Nanobody design against a ribonuclease H

Our target is ribonuclease H from Paenibacillaceae, with this sequence: MRIAIFTDGSTSKNGKPDCIGGWGAVLLVLNGDREVVHYKELSGGKKGTSIGEMEMMAAYESIRSLDFDKAKHWDIHVVSDSQYVVNAFSERCYRWKMDGWLDRPNLNLIKSIYRMSEYLDVKWHWVKGHDGNKYNERADELAKEAKERVKAQC

We start from this nanobody: QVQLVESGGGSVQAGGSLRLSCVASGDIFSFYQMGWFRQAPGKEREGVAALLVEIGLPYYADSVKGRFTVSLDNAKNTVYLQMNSLKPEDTALYYCAARTDSGEMSLEPSDDDYWGQGTQVTVSA

Modelled complex:
Amino acid sequence: MRIAIFTDGSTSKNGKPDCIGGWGAVLLVLNGDREVVHYKELSGGKKGTSIGEMEMMAAYESIRSLDFDKAKHWDIHVVSDSQYVVNAFSERCYRWKMDGWLDRPNLNLIKSIYRMSEYLDVKWHWVKGHDGNKYNERADELAKEAKERVKAQC
Amino acid sequence: QVQLVESGGGSVQAGGSLRLSCVASGDIFSFYQMGWFRQAPGKEREGVAALLVEIGLPYYADSVKGRFTVSLDNAKNTVYLQMNSLKPEDTALYYCAARTDSGEMSLEPSDDDYWGQGTQVTVSA
Repeated sequence: MRIAIFTDGSTSKNGKPDCIGGWGAVLLVLNGDREVVHYKELSGGKKGTSIGEMEMMAAYESIRSLDFDKAKHWDIHVVSDSQYVVNAFSERCYRWKMDGWLDRPNLNLIKSIYRMSEYLDVKWHWVKGHDGNKYNERADELAKEAKERVKAQC
Repeated sequence: QVQLVESGGGSVQAGGSLRLSCVASGDIFSFYQMGWFRQAPGKEREGVAALLVEIGLPYYADSVKGRFTVSLDNAKNTVYLQMNSLKPEDTALYYCAARTDSGEMSLEPSDDDYWGQGTQVTVSA
């Protein structure tokens, strides 16, 4: 069994203090023939955020939602178009840990994802755009819908 | 040693369909990415479609999106390219390719790619 997680974030006014954001994720359980045997969607949003935070929140909430007793025996794949997220967890967080977790944007999310990845076997994949992949397109829709829900509450 | 053998090429009229096959000599799960490139006369080789092999995740060039489908058959150690609604501009030599690098899917050629010999696809008006 394999788990595939497709994540995306969306923001309005990225880089500004009143940035509104949403995140979305599609989670699949795949059998040996790569057939989808289970499907789940997650999303959320907040004010006062960034695209980087929304991308990381999508990954954090997705991994946290797993039944860790089962998931520790499966291969887990996170697919993101965010170089920031993929590089953080495929390359950079080991250096950040060795340097003593110096302050940086999203540090608490980074540490939480890293700690879960010490228990779970998580592989990170970067994709250039979400072209022809319905699950990345659905994650994008979820992120945008969540952002619009937060915006409507203002 | 990796060997990739393509088949299924041929001639077809515009609007027609073809299915290309690529049989790998080794376990396809030893690869990160498998897929299809093409080269028309006088043009650079360009990526067409690829799969992240472990989860079967496809990726397509914009020019073929919605018309072509890449897939794998684990039992036969084979990657397919289903080409529908073919156009004369799809005329090219089609190559199967495999890549062992991890972490990034790409339709750009790489020095790490293993290549088949190619199969000709010709689409007449």

Every structure and every shift in binding described here is a computed prediction, not a measurement.

We begin with G103→N in the nanobody's CDR3, numbering each chain sequentially. This variant is predicted to bind much more tightly. The glycine already shares a backbone hydrogen bond with the target's W126. Asparagine keeps it and adds a hydrogen bond to the target's S90, which probably explains the gain. The variant becomes the parent, the best design so far, which we build on and compare against.

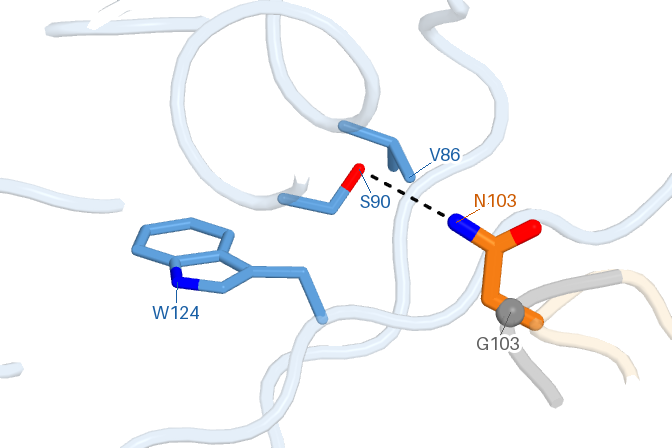
G103→N, with the old residue in gray, the new side chain in orange and target residues V86, S90 and W124 in blue. Each close-up shows one of several predicted models, with close polar atoms joined by dashes; a bond that most other predictions lack is treated as absent in the text.

Now take L52→E/E54→K/L57→Q/E104→D. Predicted binding is much weaker, and no reliable bound structure emerges. In the parent, L52 rests on the target's H125, L57 lies against its F6 and V79, and E54 forms a salt bridge with its K123. Making both leucine positions polar and reversing a charge could each hurt, but we cannot separate the changes.

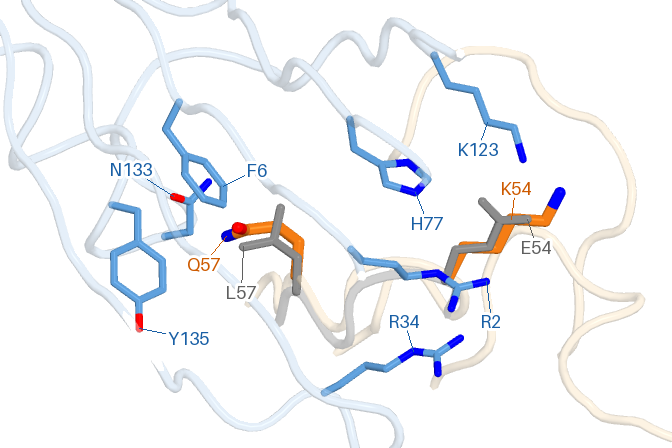
E54→K/L57→Q laid onto the parent's pose, near target residues F6, H77, K123 and N133.

With L52→K/L57→Y/N103→D, the nanobody is predicted to bind far more weakly. It cannot be placed on the target with confidence, so we know only what is put at risk: the parent's contacts with the target's H125, F6, V79, N133 and S90.

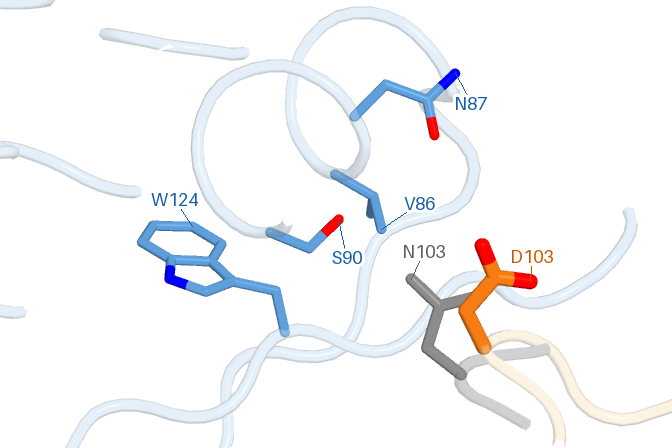
N103→D laid onto the parent's pose, near target residues V86, N87, S90 and W124.

Next comes F29→Y/E54→A/M105→L, which is predicted to bind more tightly. Y29 still leans on the target's R34, and L105 retains methionine's contacts with its W126 and V127. A54 keeps its backbone hydrogen bonds but gives up the target's H77 and K123, while neighboring I55 gains contact with the target's A4. The salt bridge therefore seems dispensable, though no single change can take the credit. We carry all three forward.

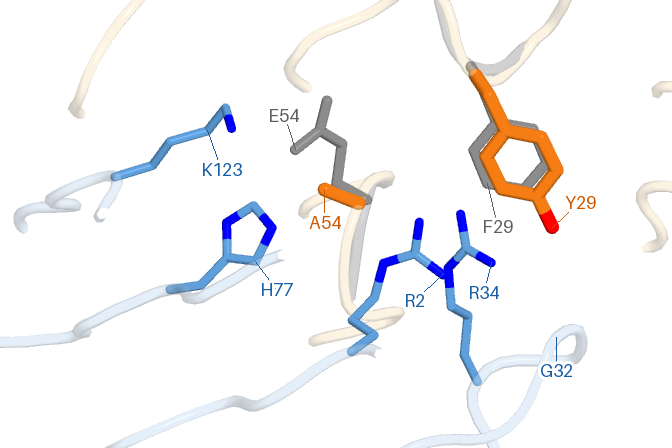
F29→Y/E54→A, with target residues R2, R34, H77 and K123.

V53→T, in CDR2, leaves predicted binding about where it was. Valine only grazes the target's R34, whereas the similarly shaped threonine makes a backbone hydrogen bond to it. The extra bond brings no evident benefit, and we keep valine.

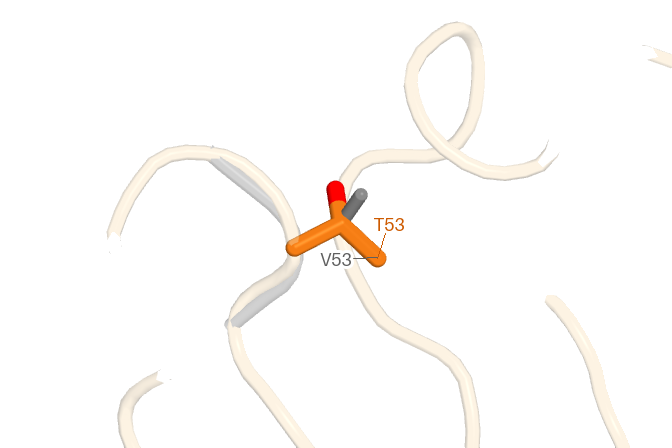
V53→T, with no target residue close enough to be drawn.

At the same position, V53→Y is predicted to bind much more weakly. Tyrosine also makes that backbone bond, and the nanobody's N74 gains a hydrogen bond to R34 too. However, its Y29 loses contact with R34, and its Y59 with the target's G132. The large ring may be pushing the surrounding loops out of place.

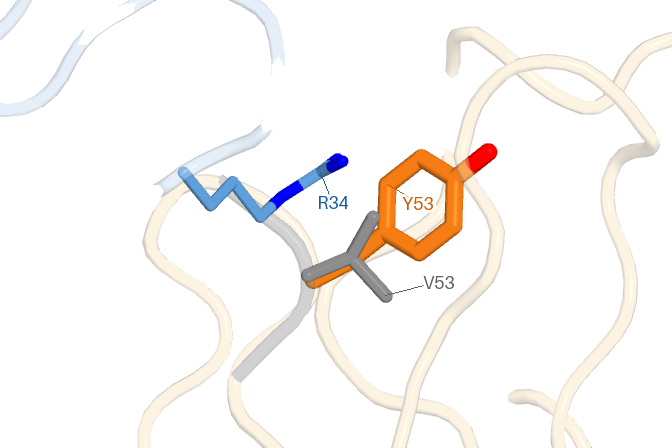
V53→Y beside the target's R34.

Further along CDR2, G56→L tightens predicted binding. Glycine hardly reaches the target's R34, while leucine settles against it, and the backbone hydrogen bond to R34 passes from the nanobody's A54 to V53. Arginine has a long hydrocarbon stem, which plausibly welcomes a nonpolar neighbor. This is our new parent.

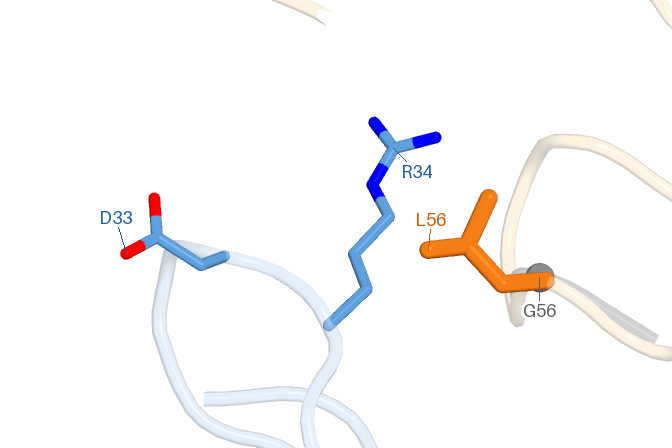
G56→L, with target residues D33 and R34.

In CDR1, Y29→W is predicted to bind about as well as the parent. Either ring lies against the target's R34, and the larger one finds no new partner, so tyrosine stays.

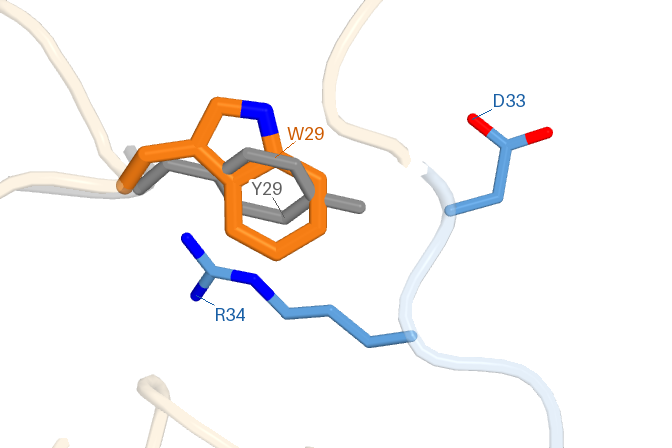
Y29→W near the target's D33 and R34.

Returning to position 53, V53→A weakens predicted binding. Alanine only brushes the target's R34, and the backbone hydrogen bond moves back to the nanobody's A54. Taken with threonine and tyrosine, this suggests that a modest, branched side chain holds the loop best.

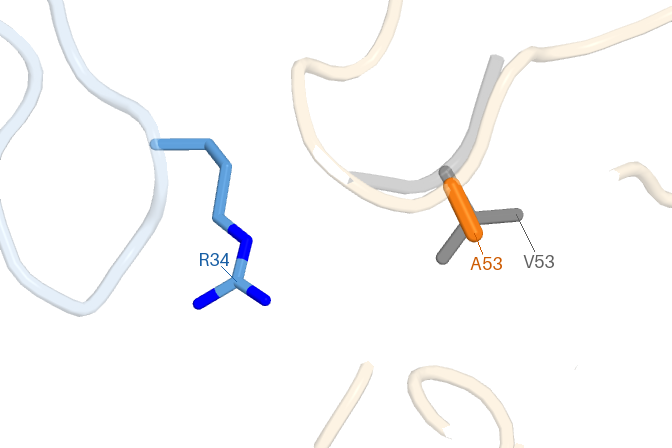
V53→A alongside target residue R34.

The variant L105→Y is predicted to bind more weakly. Like leucine, tyrosine bonds to the backbone of the target's W126 and touches its V127. Elsewhere, the nanobody's L57 trades the target's V79 for Y135. These contacts do not clearly explain the loss.

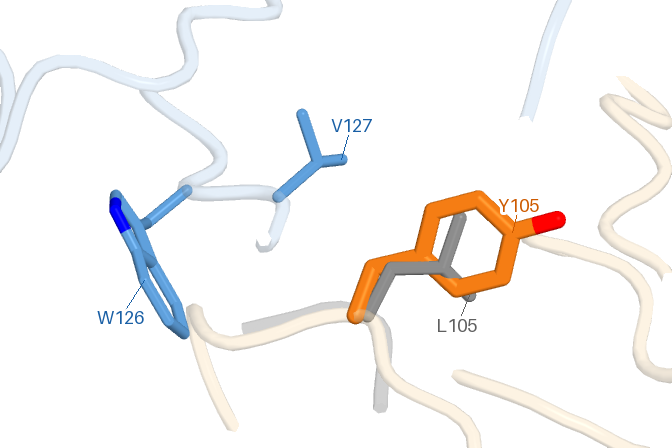
L105→Y, with target residues W126 and V127.

For L57→N, the prediction is weaker binding. Leucine sits against the target's F6, V79 and N133. Asparagine keeps F6 and loses V79, while both it and the backbone of neighboring P58 form hydrogen bonds to N133. Those bonds apparently do not repay the cost of putting an amide on a largely hydrophobic patch.

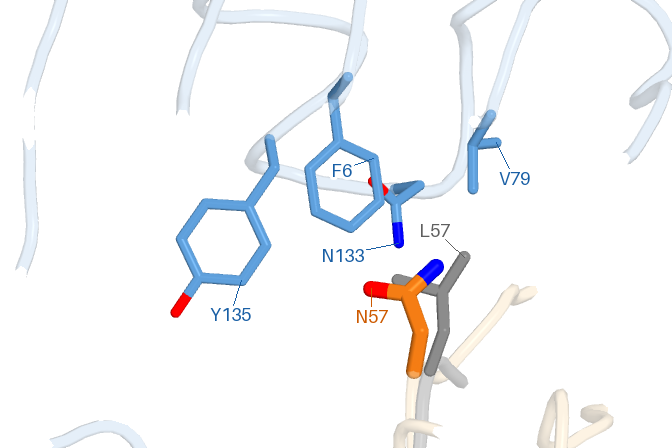
L57→N among target residues F6, V79, N133 and Y135.

Consider Y32→W/P58→L/L105→G, predicted to bind far more weakly, with no trustworthy bound structure. It removes the tyrosine that hydrogen bonds to the target's H125, a proline that may stiffen CDR2, and the side chain covering the target's V127. Any of these could matter.

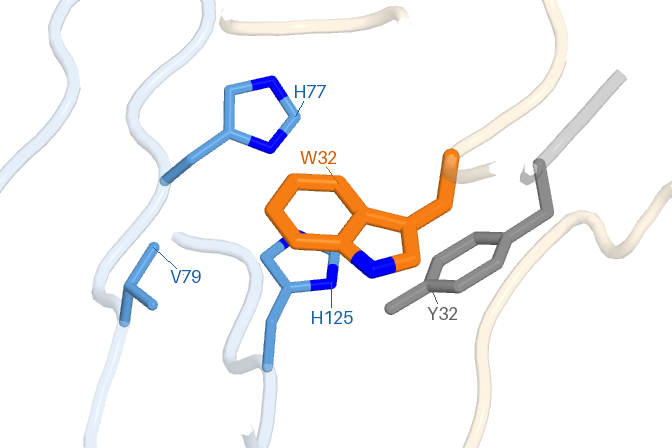
Y32→W, with target residues H77, V79 and H125.

A54→F makes predicted binding much weaker. Where alanine makes only glancing contact, phenylalanine presses on the target's R2, H77 and H125 and forms a backbone hydrogen bond to R2. But the nanobody's L52 loses H125, its I55 loses H77, and its L57 shifts from the target's V79 to Y135. The ring seems to win its contacts by displacing its neighbors.

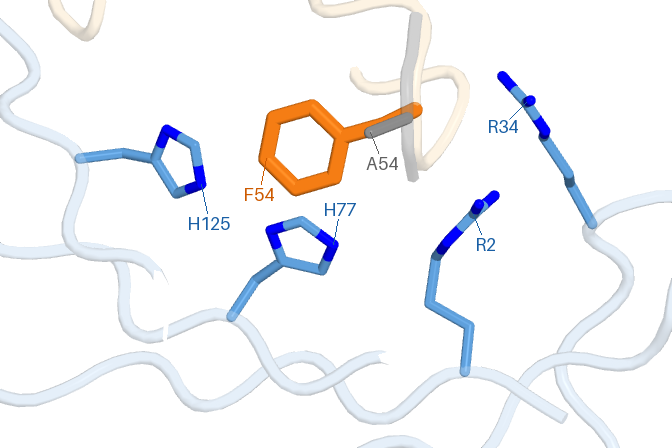
A54→F among target residues R2, R34, H77 and H125.

We turn to L56→M/Y59→G/E104→S/S106→T, which is predicted to bind more tightly. M56 stays against the target's R34, and S104 against its W126, now joined by T106. Glycine at 59 gives up contact with the target's D131, which forms a salt bridge with the nanobody's framework residue K65. The added packing and the charge pair may both help, although neither is tested alone. All four changes pass into the parent.

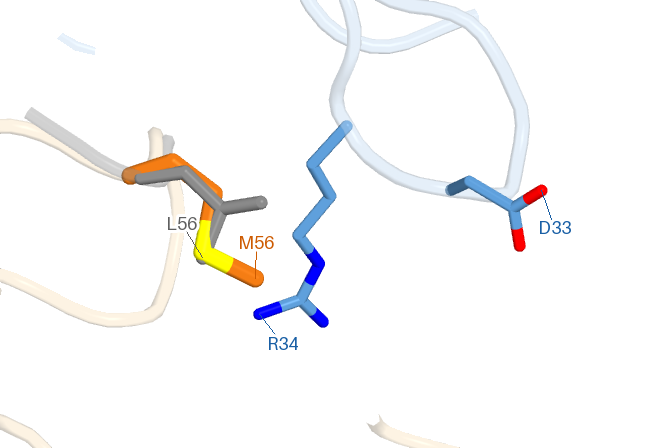
L56→M next to the target's D33 and R34.

Predicted binding for Y32→Q/I55→F/N103→E is much weaker, and the variant's placement is uncertain. In the parent, Y32 and N103 form hydrogen bonds to the target's H125 and S90, and I55 nestles against its A4, L30 and H77. Disrupted bonds or crowding by the new ring are both plausible causes.

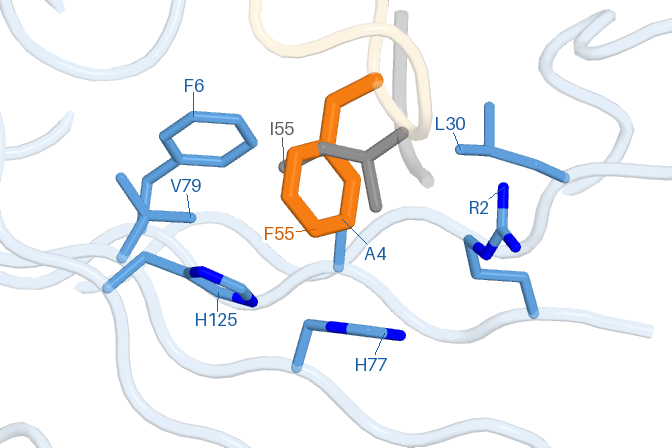
I55→F, with surrounding target residues including A4, F6, L30 and H77.

L105→F makes essentially no difference to predicted binding. Contacts with the target's W126 and V127 persist, although the nanobody's L57 loses the target's V79, and its K65 loses the salt bridge. Since tyrosine here also cost the V79 contact, its hydroxyl may have been the real difficulty, though the parents differ. We keep leucine.

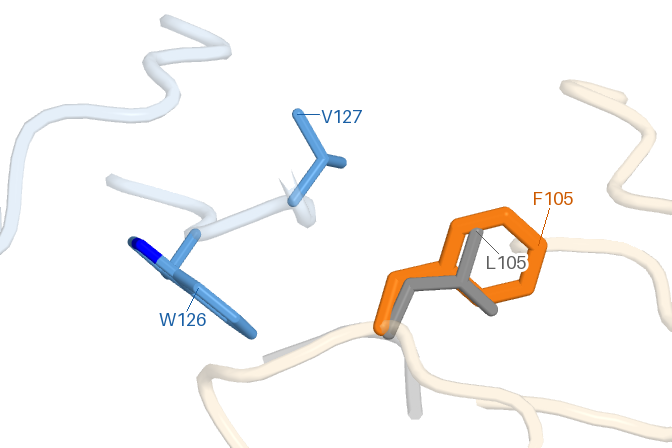
L105→F beside target residues W126 and V127.

With L57→F, predicted binding is about level with the parent. Phenylalanine keeps the target's F6 and N133 and exchanges V79 for V127. The target's K128 gains a salt bridge with the nanobody's D62 but also sits near its like-charged K65. Leucine stays, though another hydrophobic side chain appears to serve here.

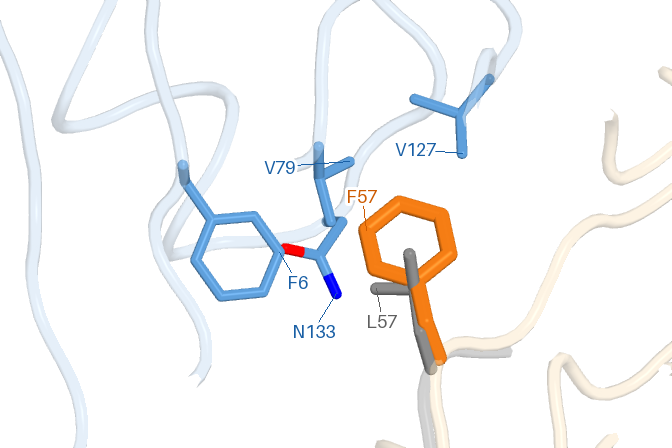
L57→F among target residues F6, V79, V127 and N133.

Our best design is therefore F29→Y/E54→A/G56→M/Y59→G/G103→N/E104→S/M105→L/S106→T. It has a confidently modelled interface and is predicted to bind much more tightly than the starting nanobody. Here is its sequence: QVQLVESGGGSVQAGGSLRLSCVASGDIYSFYQMGWFRQAPGKEREGVAALLVAIMLPGYADSVKGRFTVSLDNAKNTVYLQMNSLKPEDTALYYCAARTDSNSLTLEPSDDDYWGQGTQVTVSA

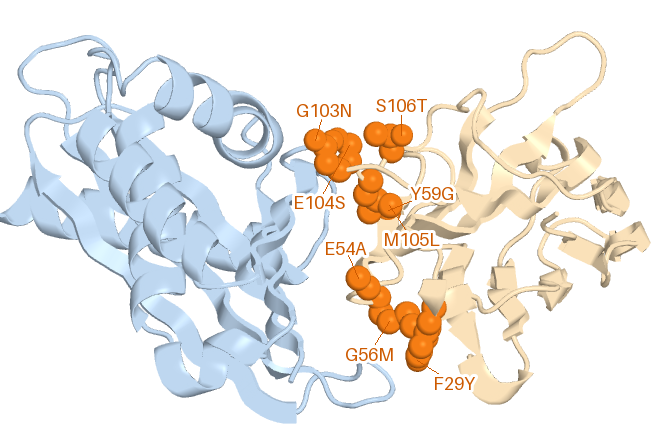
The whole final complex, with the target in pale blue, the nanobody in pale orange and side chains that differ from the start as orange spheres.

So what does this target want? In CDR3, the predictions favor backbone pairing from positions 103 and 105 to the target's W126, with asparagine at 103 reaching its S90. Leucine or phenylalanine at 105 covers the target's V127, and serine and threonine at 104 and 106 fit against W126.

In CDR2, they favor hydrophobic side chains: leucine or methionine at 56 along the target's R34, and leucine or phenylalanine at 57 on its F6. Position 53 suits valine or threonine, and 54 can be as small as alanine. In CDR1, an aromatic ring at 29 also rests on R34. The best design retains Y32 and L52 against the target's H125, and I55 against its A4, L30 and H77, though these three are only ever changed in combinations.

The predictions argue against bulky rings at 53 or 54, alanine at 53, asparagine at 57, tyrosine at 105, and changing the chemistry of several of these anchors at once. Added contacts alone do not promise tighter predicted binding, so always look at what the neighbors give up.